Scientist: The target is the transcriptional regulator KdgR from Wohlfahrtiimonas chitiniclastica: MHQTYSIFNDDVDAVLQNLCDVTGESAGIVVADYTETICIKMVESEQALRCSFLPGRVNQLTLGASGKTLLAFKEAAIGNAIIEHAYPKDCPEKETLITDLARIRAQGYGRTMGEIDPGVLGISAPIFRHQSAIAVVTLMAPYFRGSAHETQWIEAILEASAAITALIGHDQ

The starting design is a 78-residue minibinder: SDDDDSEEDWKNSGSLMGFKFESKNGKVKGRLYLRRKDGGLRARLDVVLDLDSKEDAEEAFKMFDDFRKVLEEIKEML

Modelled complex:
Amino acid sequence: MHQTYSIFNDDVDAVLQNLCDVTGESAGIVVADYTETICIKMVESEQALRCSFLPGRVNQLTLGASGKTLLAFKEAAIGNAIIEHAYPKDCPEKETLITDLARIRAQGYGRTMGEIDPGVLGISAPIFRHQSAIAVVTLMAPYFRGSAHETQWIEAILEASAAITALIGHDQ
Amino acid sequence: SDDDDSEEDWKNSGSLMGFKFESKNGKVKGRLYLRRKDGGLRARLDVVLDLDSKEDAEEAFKMFDDFRKVLEEIKEML
């Protein structure tokens, strides 16, 4: 047992369900566990065709919309250490990652297509507590459904991440 | 052969998600697994069809059409 995420309660579940309802696509909350990502909550789309996580751990923090969004909003020294651990030598993959992280920080969300899972569009937005990203909300869809809806989906996930941040990061 | 489609091969490929199809009554089910292999892709399609009605058959056609759309998108990425 490495973490307790009791702060992601029934009110957070309702936001996640609403994201799934308005987009028609599977949605989840993903956290970092050391250098890997873990999906701790998931609502599967009610559509017959849908994306679903396979059993087991998710991938490295350097990959995918979820991992890269989490990495982009980590404290800089920690983020840089993770990058250097994954890519101790300069290479095109390292340069691409650094460029991707800068884009994610500037726009506030991560988006990938087929990076880990062929045919999957992934969109993730950070959830903050005390000005630190502790999780992301992630939308996962078959890409062929997403090409016409990405702007709407990005808006929906940003709204969901802000709502969850407000629910868990409330400083009174 | 030693190049099988075991659950362990799927996990070892680095892929985290599959495409699932399930009809509302649960009688038409499919999973499409995709993994990168040697610069290309390997796809595995597992299906279970309980075709008890015309509606079930129509859902099966929809499932295959949906999986075709996934594969068409991936074709454009090769």

Where do they meet?

Colleague: The binder's first strand pairs with the target's backbone along A48 to L54. Its second and third strands reach the target loop around P118, and its second helix lies against target L49, M113, P118, Y143 and F144. All structures and outcomes here come from computation rather than experiment.

Scientist: The first trial combines binder changes W10F, L16G and M17L. Which way does binding move?

Colleague: Neither way, by prediction, so the start remains the working design. In the first helix, F10 loses tryptophan's contact with target L54. In the loop, G16 gives up leucine's packing against target V58, N59 and I116, along with its backbone hydrogen bonds. On the first strand, L17 still meets target C51 and F53, but not V120 or M140. A new hydrogen bond from binder S15 to target D117 may compensate, though the contacts don't fully explain the tolerance.

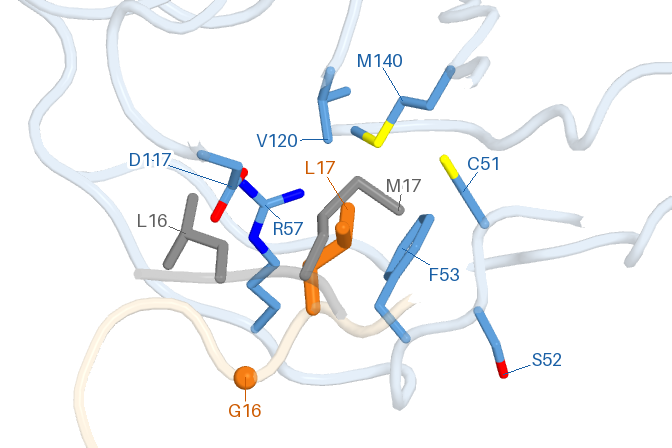
Binder changes M17L and L16G near target F53, D117, V120 and M140, with old side chains gray, new ones orange and target residues blue. Dashes in these pictures mark polar contacts in a single prediction; the discussion ignores those that don't recur across predictions.

Scientist: Does R36H leave binding unchanged?

Colleague: Yes, predicted binding is about the same, and R36 stays. This second-strand arginine hydrogen-bonds to the backbone of target G114, while histidine rests against target P118 instead, perhaps an even trade.

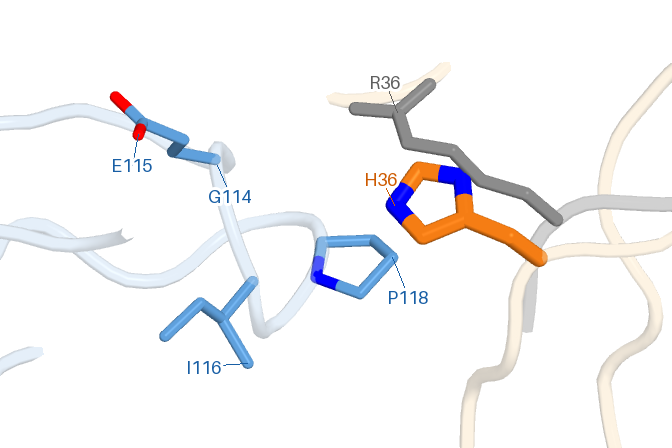
Binder change R36H beside target G114, I116 and P118.

Scientist: Is binding lost with E22D?

Colleague: No, a gain is predicted, and D22 enters the working design. On the first strand, either acid forms a backbone hydrogen bond with target A48 and a salt bridge with target R50. The shorter aspartate may hold that charge pair with less flexibility. Nearby, binder K20 also gains packing against target E44 and S52.

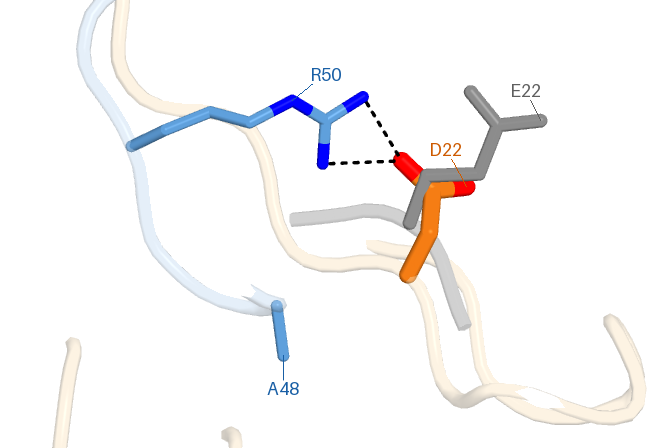
Binder change E22D with target A48 and R50.

Scientist: Does F21Y favour or disfavour binding?

Colleague: Neither, in the predictions, so F21 stays. Both rings lie against target A48 and L49 from the first strand, and tyrosine's hydroxyl finds no new partner there.

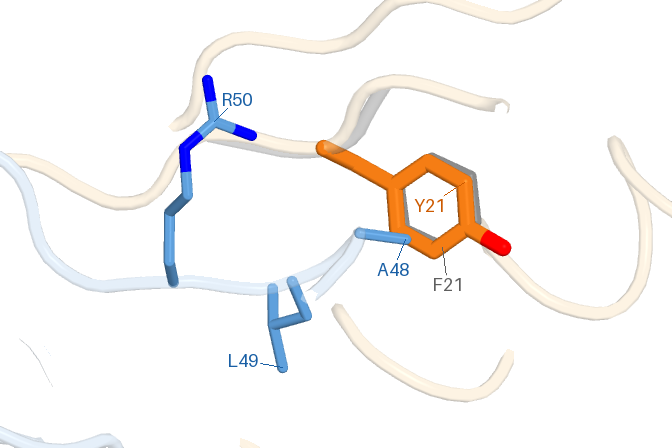
Binder change F21Y with target A48, L49 and R50.

Scientist: What affinity change is expected for R36H now that D22 is present?

Colleague: None to speak of is expected, and the working design keeps arginine. Histidine touches target P118 and replaces the hydrogen bond to target G114 with one to the backbone of I116. That loop seems to accommodate either arrangement.

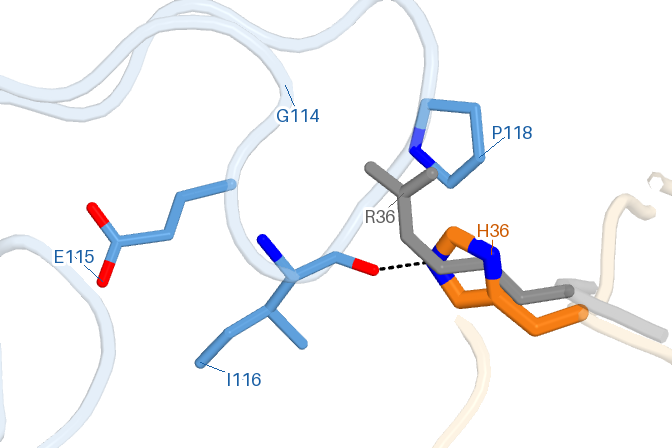
Binder change R36H near target G114, E115, I116 and P118.

Scientist: In which direction does K69E take binding?

Colleague: Predicted binding deteriorates, so K69 stays. Both side chains lean on target F144 from the second helix, so the contacts don't explain the drop. Possibly a negative charge suits that aromatic neighbour less than a positive one.

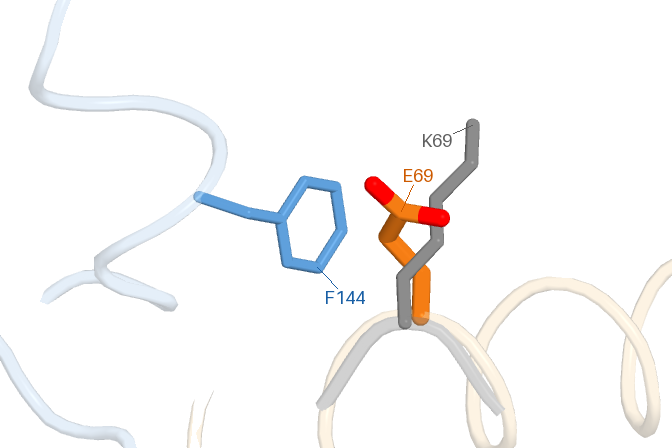
Binder change K69E beside target F144.

Scientist: Is binding the same after G14Y?

Colleague: No, it is predicted to fall sharply, and G14 is kept. This loop glycine only grazes target V58 and N59. With tyrosine, the binder has no reliable modelled placement, so any reason is tentative: the loop may lack room for a ring, or need backbone angles that glycine adopts easily.

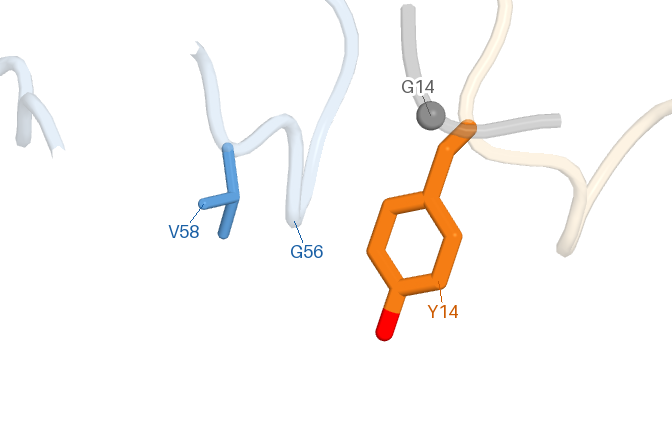
Binder change G14Y near target G56 and V58.

Scientist: Does L41K cost any binding?

Colleague: Yes, computed binding declines, and the change is dropped. Both residues reach target P118 from the third strand. Proline's ring offers a nonpolar surface, which probably suits leucine better than a charge that prefers water.

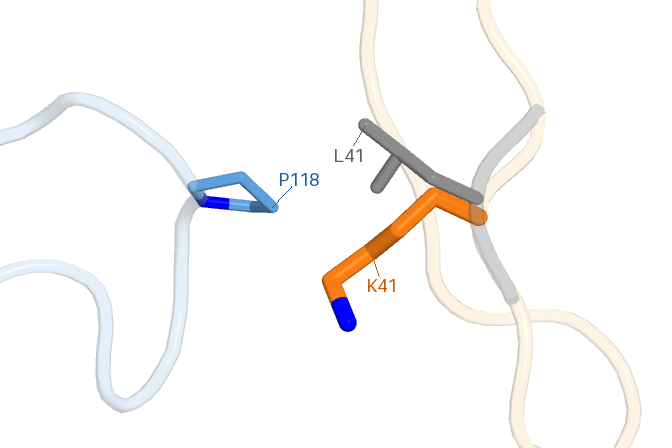
Binder change L41K beside target P118.

Scientist: Does I74V help or hinder?

Colleague: It favours binding in the predictions, and V74 joins the working design. Isoleucine on the second helix touches target P118 and G119, whereas valine touches only P118. Being one carbon smaller, it may let the helix settle more comfortably against that loop.

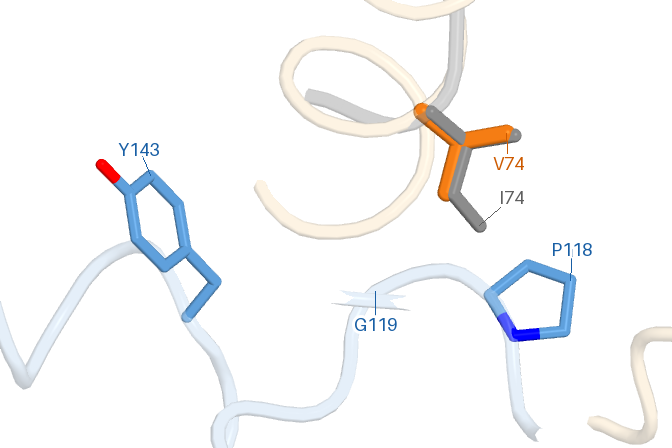
Binder change I74V with target P118, G119 and Y143.

Scientist: What should G18Q do to affinity?

Colleague: An increase is predicted, so Q18 is carried forward. Glycine offers only backbone pairing with target S52. Glutamine preserves that and lays a side chain across target S52 and L54. It also generally suits a strand better than glycine, which may steady the first strand.

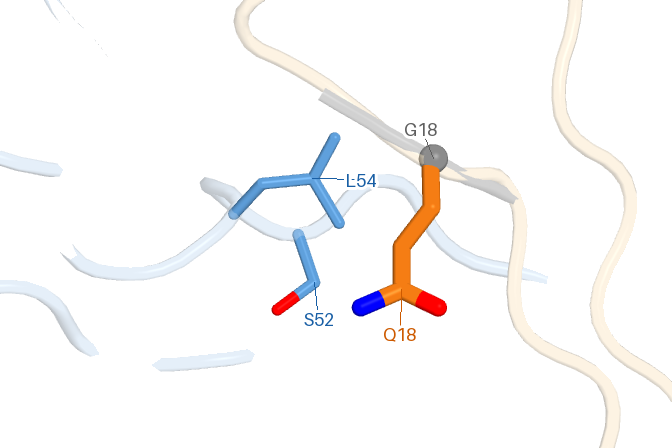
Binder change G18Q with target S52 and L54.

Scientist: Which way does binding go with M17G?

Colleague: Steeply down, by prediction, so M17 stays. Methionine nestles among target C51, S52, F53, D117, V120 and M140. Glycine retains only the backbone hydrogen bond to D117, probably leaving a largely hydrophobic pocket empty. Neighbouring binder L16 also loses its hold on target R57 and V58.

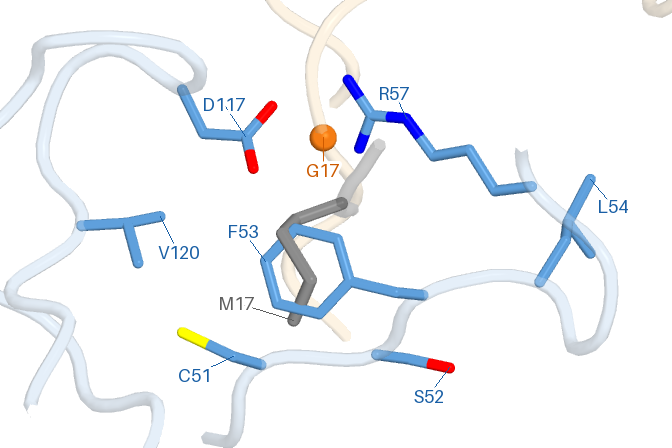
Binder change M17G among target C51, F53, D117 and V120.

Scientist: Do R36W, L41V and E73D together leave binding where it is?

Colleague: No, modelled binding goes up, and all three enter the working design. W36 keeps arginine's hydrogen bond to the target G114 backbone and its contact with target P118, which V41 touches just as leucine does. On the second helix, D73 keeps glutamate's packing against target Y143 and F144 and adds a hydrogen bond to the F144 backbone. Binder S15 also gains one to target D117. These bonds may help, but no single change can take the credit.

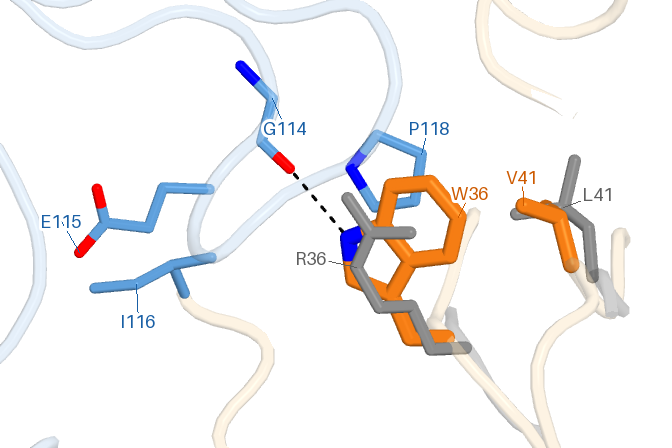
Binder changes R36W and L41V near target G114, I116 and P118.

Scientist: Is binding lost with M17R, K20R and K69R combined?

Colleague: Yes, it is predicted to decline, and none is kept. R17 leaves methionine's pocket, pairing with the target S52 backbone and touching target L54. R20 retains lysine's salt bridge to target E44, and R69 still meets target F144. The vacated pocket is a plausible cause, though this trial doesn't isolate it.

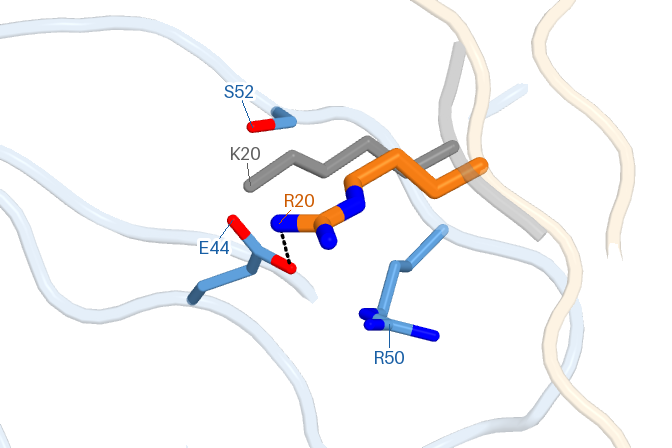
Binder change K20R with target E44, R50 and S52.

Scientist: Is K20H favourable or unfavourable?

Colleague: It disfavours predicted binding, so K20 stays. Histidine maintains the first strand's backbone pairing with target R50, adds a hydrogen bond to it and removes a close approach of like charges. However, the salt bridge to target E44 disappears, and binder M17, Q18 and Y33 lose some packing. Those losses apparently outweigh the relief.

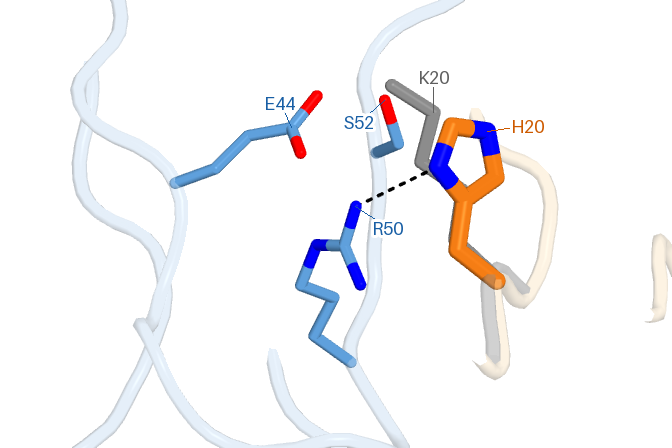
Binder change K20H with target E44, R50 and S52.

Scientist: What is the expected affinity change for F21M?

Colleague: A large predicted decrease, so F21 stays. Methionine still touches target A48 and L49, while farther away binder K11 loses contact with target R57, and binder S15 its hydrogen bond to target D117. Since tyrosine is tolerated here, a flat, rigid ring may seat the strand in a way a flexible chain cannot.

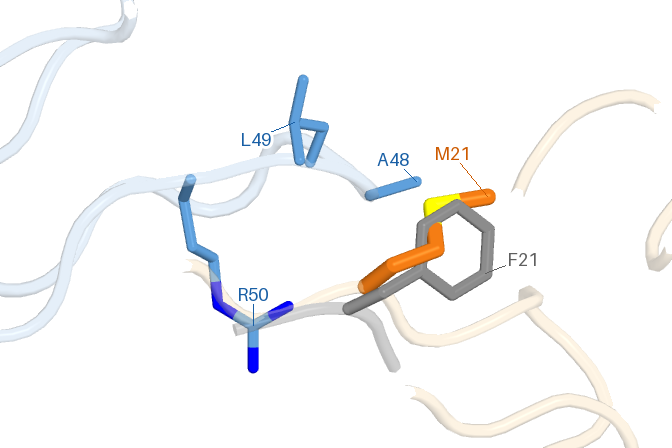
Binder change F21M with target A48, L49 and R50.

Scientist: Which design ranks best overall?

Colleague: The one carrying G18Q, E22D, R36W, L41V, E73D and I74V. It is predicted to bind far better than the start, with a confidently modelled interface. Its sequence is: SDDDDSEEDWKNSGSLMQFKFDSKNGKVKGRLYLRWKDGGVRARLDVVLDLDSKEDAEEAFKMFDDFRKVLEDVKEML

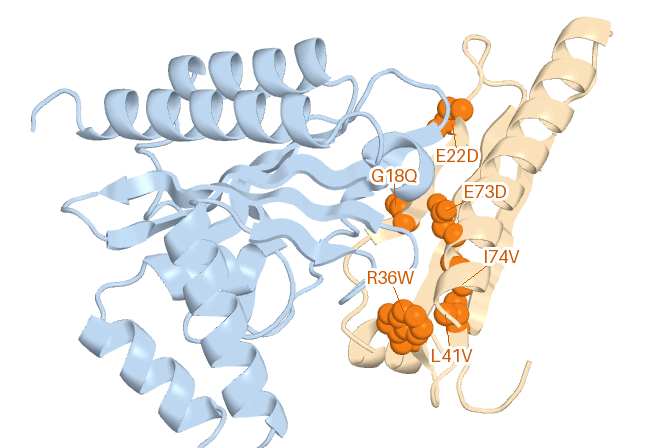
The whole final complex, with the target pale blue, the binder pale orange and side chains that differ from the start as orange spheres.

Scientist: So what does this target want from a binder?

Colleague: The predictions favour a strand paired along target A48 to L54. On that binder strand, they favour a hydrophobic residue such as methionine at 17, glutamine over glycine at 18 and an aromatic ring at 21. Lysine at 20 and aspartate at 22 complement the charges of target E44 and R50.

Around target P118, they favour compact nonpolar side chains at binder 41 and 74, while 36 accepts several residues able to hydrogen-bond to the target loop's backbone. Binder K69 and D73 cover target F144, although D73, W36 and V41 are supported only as a group.

The predictions weigh most against tyrosine at binder 14, removing the side chain at 17 and replacing the ring at 21 with methionine. They also disfavour histidine at 20, lysine at 41 and glutamate at 69.